# Side-chain changes in a minibinder against a TfoX N-terminal domain-containing protein

The target is a bacterial TfoX N-terminal domain-containing protein.

Target sequence: MNGFVDHLRDLFGLLGPIRARSMFGGHGLYHDGRMIALAMGEGVYLKTDEETRPAFAAAGCRPFEYAGKALSYWSVPAAAMDDPQAMLPWARLAHAAALRKARTPRRRPRGDRPPGRR

Starting binder sequence: QSPSDQMEFVIEFAQEEGITPKEQQSFFRDHMLYRTGDKKVAKIAENAARAYLENGDYQALEDAAKEIQKVLDAQ

The two are predicted to dock like this:
Amino acid sequence: MNGFVDHLRDLFGLLGPIRARSMFGGHGLYHDGRMIALAMGEGVYLKTDEETRPAFAAAGCRPFEYAGKALSYWSVPAAAMDDPQAMLPWARLAHAAALRKARTPRRRPRGDRPPGRR
Amino acid sequence: QSPSDQMEFVIEFAQEEGITPKEQQSFFRDHMLYRTGDKKVAKIAENAARAYLENGDYQALEDAAKEIQKVLDAQ
Repeated sequence: MNGFVDHLRDLFGLLGPIRARSMFGGHGLYHDGRMIALAMGEGVYLKTDEETRPAFAAAGCRPFEYAGKALSYWSVPAAAMDDPQAMLPWARLAHAAALRKARTPRRRPRGDRPPGRR
Repeated sequence: QSPSDQMEFVIEFAQEEGITPKEQQSFFRDHMLYRTGDKKVAKIAENAARAYLENGDYQALEDAAKEIQKVLDAQ
């Protein structure tokens, strides 16, 4: 939803600018060129890793689940959904996790797509 | 934000989260059913994802994206 994404841009405003990438009604939310959040349905889920996940768990947050698998994106406390100040510490954790992931080399299938035309 | 770019993004996201190719097909079908409310569209998306994941058939994604866009435009 465009309105929900605009709300999320406001919520993350203290972290900084957000760019959204659509996935048919869901959105990946990017800060500083890195995906930090997943917007799906009526929820937002923040990127976590092994370093930050305990803080999310201690706050009662839960992973986004698909097909019985817990993904690396976790919910936020309810207070953060209404208050950019409350969201900021969680958004900073998501950004840090995204930065740590970007330092780890990854294999991605790229040979199936023809060279892009823009 | 073309529909084919969105289909590819869903697949990339699932891969980064460790979702198996079989689970990706079901994930994509369920996502498109949620988005469109149309079971026929969801099946088209599932079949395209399968062709792409199993055979590298990117054209299947583009063809499916065109059909999906027609449904979205008609709503």

All structures and outcomes here are computed predictions, and none has been confirmed by experiment.

## E17Q

The E17Q change seems to do nothing for predicted binding. In helix 1 of the binder, E17 lies against target L71 and Y73 and hydrogen bonds to target S72, including its backbone. Glutamine keeps these contacts, which suggests that reach and hydrogen bonding matter more here than charge. Next door, binder E16 switches its salt bridge from target R106 to K47. The starting design remains the parent, the best design so far, on which the next variant is built.

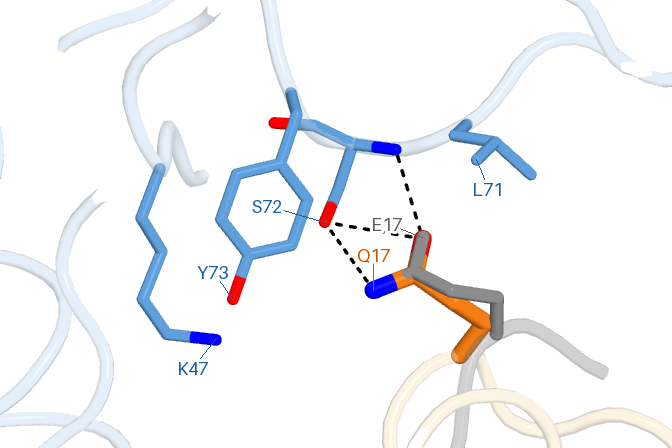
E17Q beside target K47, L71, S72 and Y73, with the old side chain in gray, the new one in orange and target residues in blue. Here and below, any dashes link polar atoms that lie close in one sampled model; the discussion ignores those that don't recur across predictions.

## F9W/F28Y

F9W/F28Y is predicted to destabilize the complex with the target. In the parent, F9 in helix 1 nestles among target R21, M23, G28 and Y30, while F28 in helix 2 rests on target F24. The variant cannot be placed reliably, so its contacts are unknown. Tryptophan may be too bulky, or the tyrosine hydroxyl may suit a nonpolar contact poorly, but the effects cannot be separated. Neither change is kept.

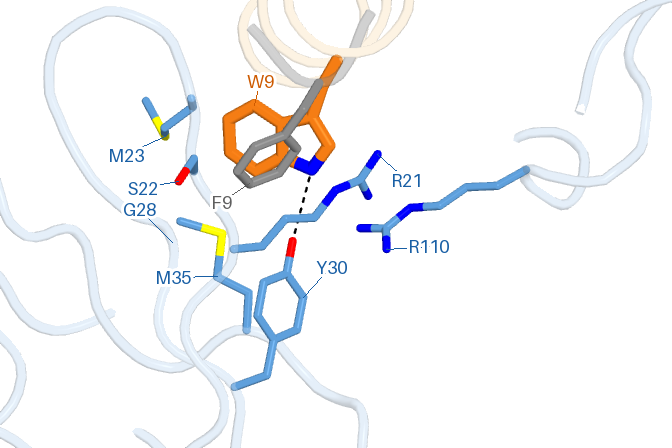
F9W among target residues including R21, M23, G28, Y30 and M35.

## E12D/S26K

Built from the same parent, E12D/S26K is expected to be neither a stronger nor a weaker binder. Shortening binder E12 in helix 1 removes its salt bridge to target R21. In helix 2, S26 only grazes target Y66, and lysine finds no lasting partner. Elsewhere, hydrogen bonds to the backbone of target M23 and F24 disappear, while binder V10, I19 and F27 gain packing that may compensate. The parent stays.

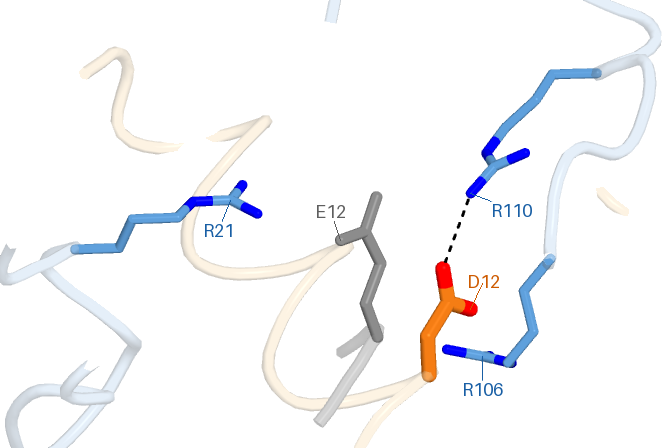
E12D with target R21, R106 and R110.

## M7L

Set side by side, the M7L variant and the parent are predicted to bind about the same. Either side chain at this helix 1 position leans on target F24, so a medium-sized hydrophobic residue appears sufficient. Binder E16 loses its salt bridge to target R106 at no evident cost. Methionine is retained.

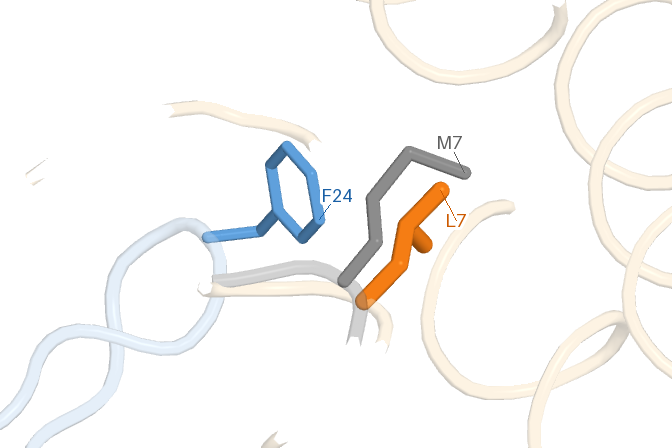
M7L next to target F24.

## E17D/F27L

The E17D/F27L pair seems to hurt predicted binding badly and is dropped. The parent's E17 engages target L71, S72 and Y73, while its F27, in helix 2, meets target Y66 through packing and a backbone hydrogen bond. No dependable arrangement emerges for the variant. Aspartate may be too short to reach target S72, and leucine may cover Y66 less well than a ring does. Either or both could be responsible.

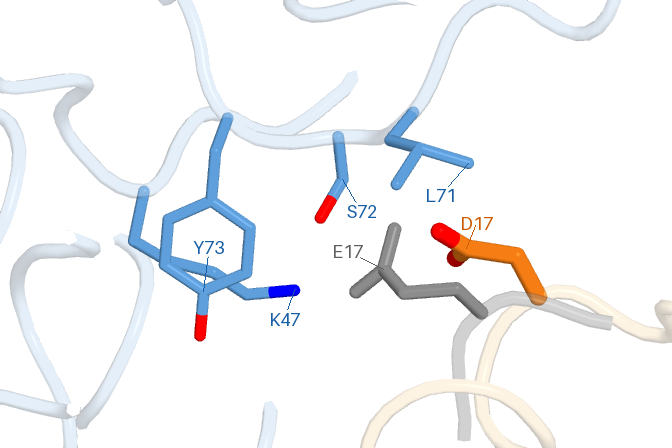
E17D, with the variant laid onto the parent's pose, near target K47, L71, S72 and Y73.

## F27K

The computed outcome of F27K is a less stable complex. The change replaces the binder ring that lies against target Y66 with a flexible, charged chain. The variant's position on the target is uncertain, but a reasonable inference is that this site favors a broad nonpolar surface. That would also fit the earlier variant containing F27L. Binder F27 stays.

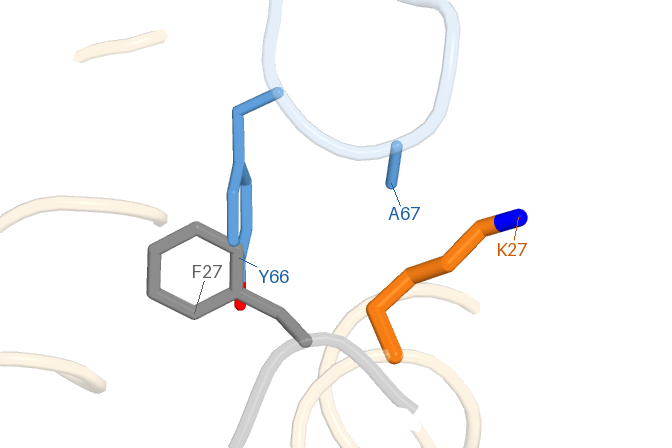
F27K beside target Y66 and A67.

## Q6N

The Q6N variant is modelled as a weaker binder than its parent. In helix 1, binder Q6 runs along target S22, M23 and F24 and hydrogen bonds to the F24 backbone. Asparagine offers the same amide on a chain one carbon shorter. It may fall short of both the packing and the hydrogen bond, although the modelled complex is too uncertain to show this. Glutamine is kept.

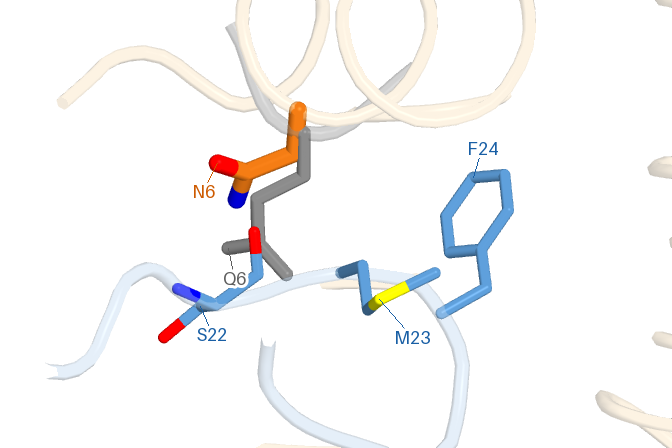
Q6N alongside target S22, M23 and F24.

## G56Q

Compared with the parent, G56Q is expected to bind about equally well. Binder G56 sits in a loop that just brushes target D112, and the added glutamine side chain makes no persistent contact. The salt bridge between binder E23 and target K69 also drops out, with no apparent penalty. The change is not carried forward.

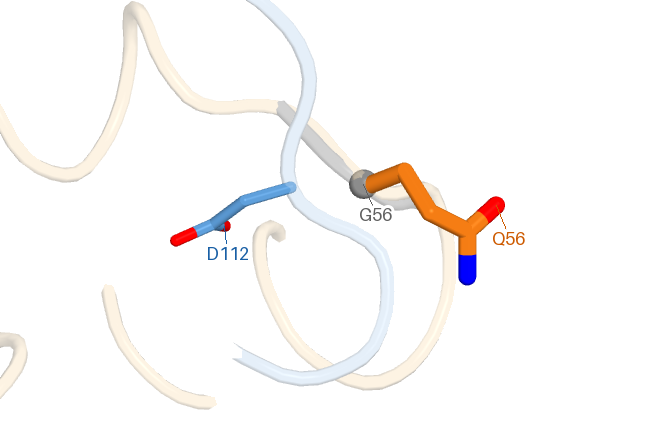
G56Q near target D112.

## E17R

The E17R change appears to do great harm to predicted binding. The parent's fit against target L71, S72 and Y73 gives way to a complex with no trustworthy geometry. Since glutamine is tolerated here, losing the negative charge is unlikely to be the whole explanation. Arginine is longer and positive, so it may crowd the site or be repelled by nearby target K47. The binder keeps E17.

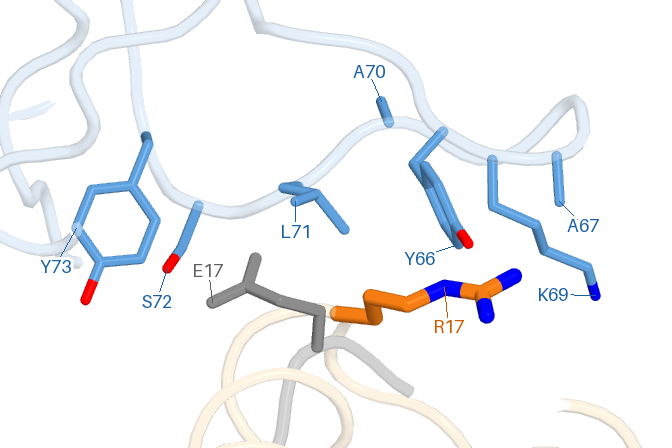
E17R with target residues including Y66, K69, L71, S72 and Y73.

## H31L

H31L is predicted to stabilize the complex with the target. In helix 2, binder H31 touches target F24 and M40 and hydrogen bonds to the backbone of M23 and F24. Leucine gives up those bonds but stays against target F24, and binder D30 gains a hydrogen bond to target Y66. A polar group must shed water to enter an interface, and histidine's bonds may not repay that cost in such nonpolar surroundings. This variant becomes the parent.

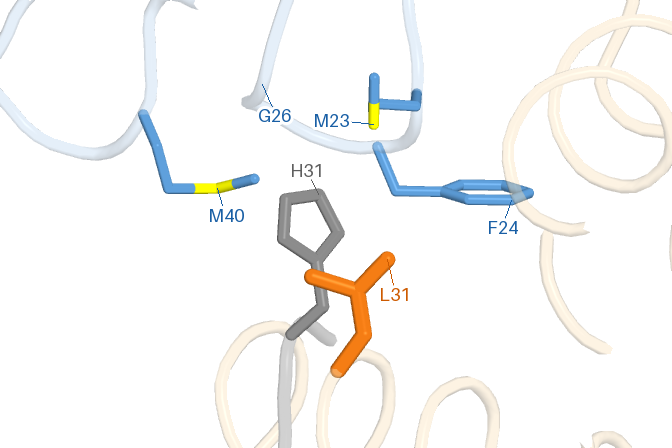
H31L among target M23, F24, G26 and M40.

## Q1S

Made from the new parent, Q1S is predicted to be neither stronger nor weaker toward the target. At the binder's N terminus, Q1 lies against target R21 and S22 and hydrogen bonds to the S22 backbone. Serine retains only a glancing contact with target S22. Chain ends are often mobile, which may be why the lost contacts count for little. Q1 remains.

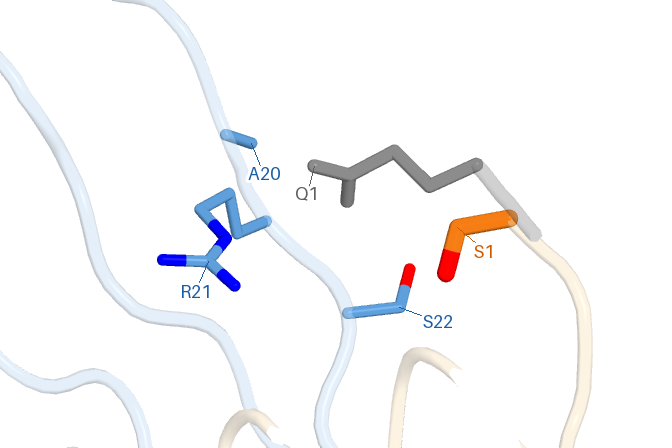
Q1S beside target A20, R21 and S22.

## D57Y

Between D57Y and the parent, computed binding is about the same. Neither aspartate nor tyrosine at this binder loop position holds a steady contact with the target, so the added ring apparently has nothing to pack against. Binder E16 picks up a backbone hydrogen bond with target K101 without a clear benefit. The parent is unchanged.

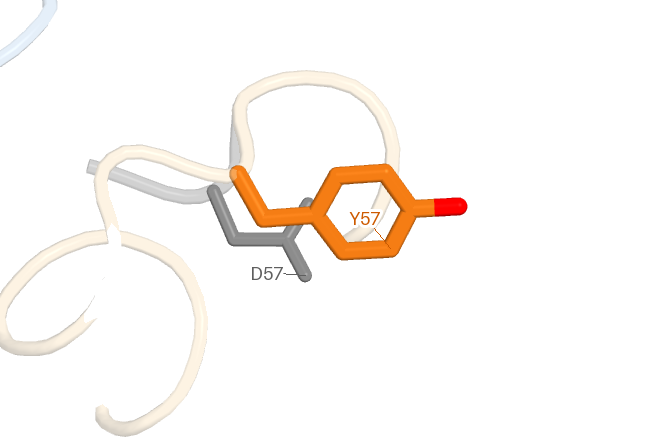
D57Y, with no target residue close enough to be drawn.

## F28L

The F28L change seems to help predicted binding greatly. Both phenylalanine and leucine at this helix 2 position contact target F24, so that contact alone does not explain the gain. The differences appear along the helix: binder E23 now meets target A67, binder S26 hydrogen bonds to target Y66, and binder F27 reaches target F64. The smaller side chain may let the helix settle more snugly. F28L joins H31L in the parent.

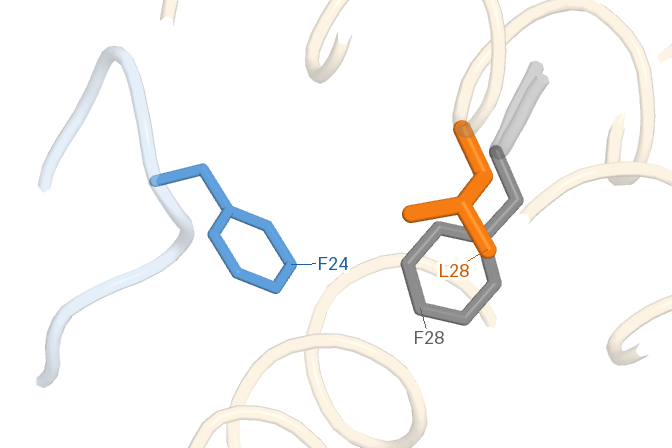
F28L against target F24.

## L31K

The predicted outcome of L31K is a destabilized complex. In the current parent, L31 rests on target M40. Lysine instead contacts target F24 and restores a hydrogen bond to the M23 backbone, while the binder's recently gained packing with target A67 and F64 is lost. Histidine and lysine both bond to this backbone and both fare worse than leucine, suggesting that nonpolar character matters more here. L31 is retained.

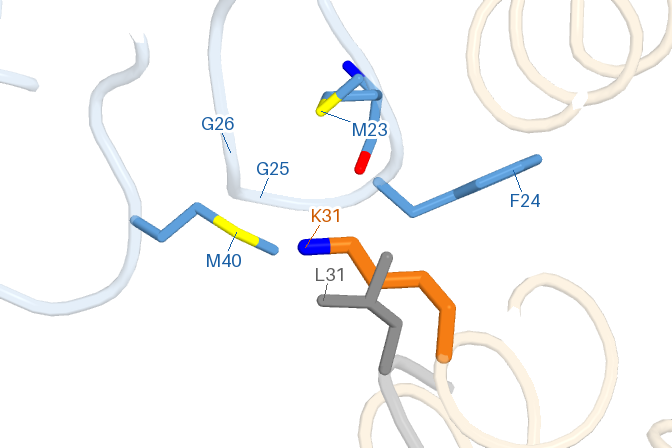
L31K among target M23, F24, G25, G26 and M40.

## I19L/M32V

Built from the F28L/H31L parent, I19L/M32V is expected to be the stronger binder. In a binder loop, I19 sits against target L71, whereas leucine only skims target Y66, K69 and L71. In helix 2, valine preserves M32's contact with target F24. New packing appears between binder E23 and target K69, binder L31 and target G25, and binder I68 and target F24. A small overall adjustment may explain the gain, but neither change is tested alone. Both are carried forward.

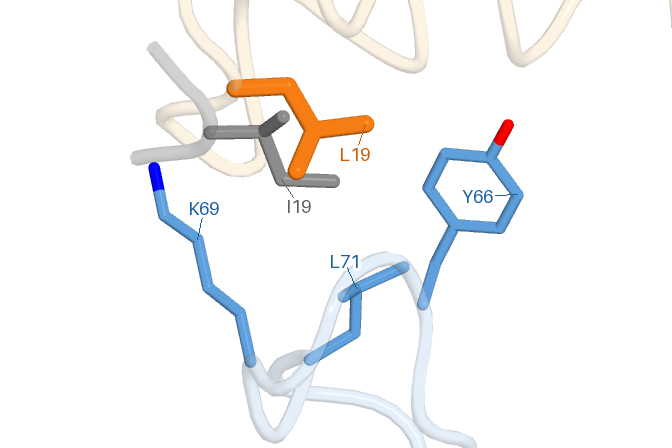
I19L near target Y66, K69 and L71.

## R29N/D30E

Against that parent, R29N/D30E is predicted to bind much the same. In helix 2, binder R29 has only a marginal contact with target Y66, and asparagine has none that lasts. Glutamate at binder position 30 reproduces aspartate's packing and hydrogen bond with Y66. Binder L19 and L31 gain packing with target Y66 and M23, respectively, to no clear advantage. Neither change is adopted.

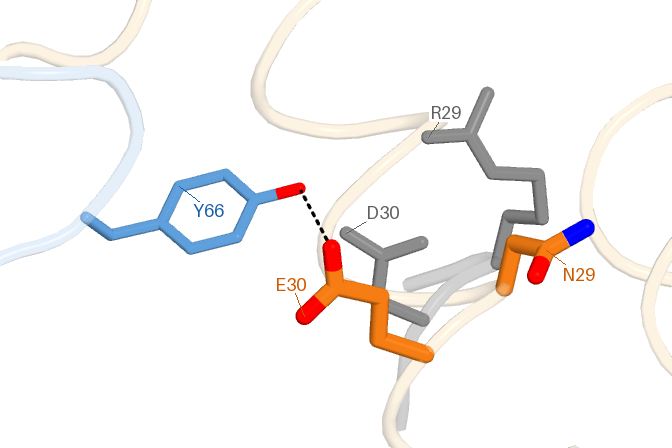
R29N and D30E beside target Y66.

## The best design: I19L/F28L/H31L/M32V

The best design in the series is predicted to bind far better than the starting one, and its interface is modelled with confidence.

Final binder sequence: QSPSDQMEFVIEFAQEEGLTPKEQQSFLRDLVLYRTGDKKVAKIAENAARAYLENGDYQALEDAAKEIQKVLDAQ

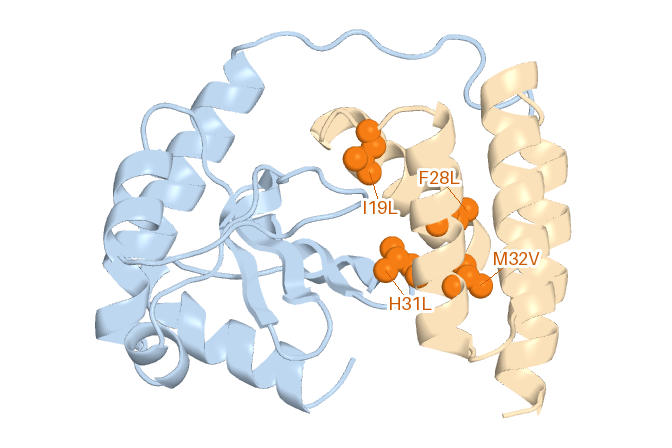
The whole final complex, with the target in pale blue, the binder in pale orange and side chains that differ from the start as orange spheres.

## What this target wants from a binder

The predictions favor a nonpolar surround for target F24 and neighboring G25 and M40, supplied largely by binder P3, M7, L28, L31, V32 and I68. Leucine at binder positions 28 and 31 has the clearest support, while V32 is supported only together with L19. Tyrosine at 28 has no support, phenylalanine there fares much worse than leucine, and histidine or lysine at 31 is best avoided.

Along binder helix 1, the predictions favor glutamine at 6 to reach the target F24 backbone, and glutamate or glutamine at 17 to bond with target S72. Asparagine at 6 and especially arginine at 17 are disfavored. Binder F9 and F13 cover the surface around target M23 and M35, although F13 is never varied. Tryptophan at 9 and aspartate at 17 are suspect, but each appears only alongside another change.

At target Y66 and F64, the predictions favor keeping binder F27 aromatic and avoiding lysine. They offer little reward for the changes tried at the binder's N terminus or loop positions 56 and 57, and they tolerate losing individual salt bridges from binder E12, E16 or E23. Well-fitted hydrophobic side chains, backed by polar ones of suitable length, appear to matter most.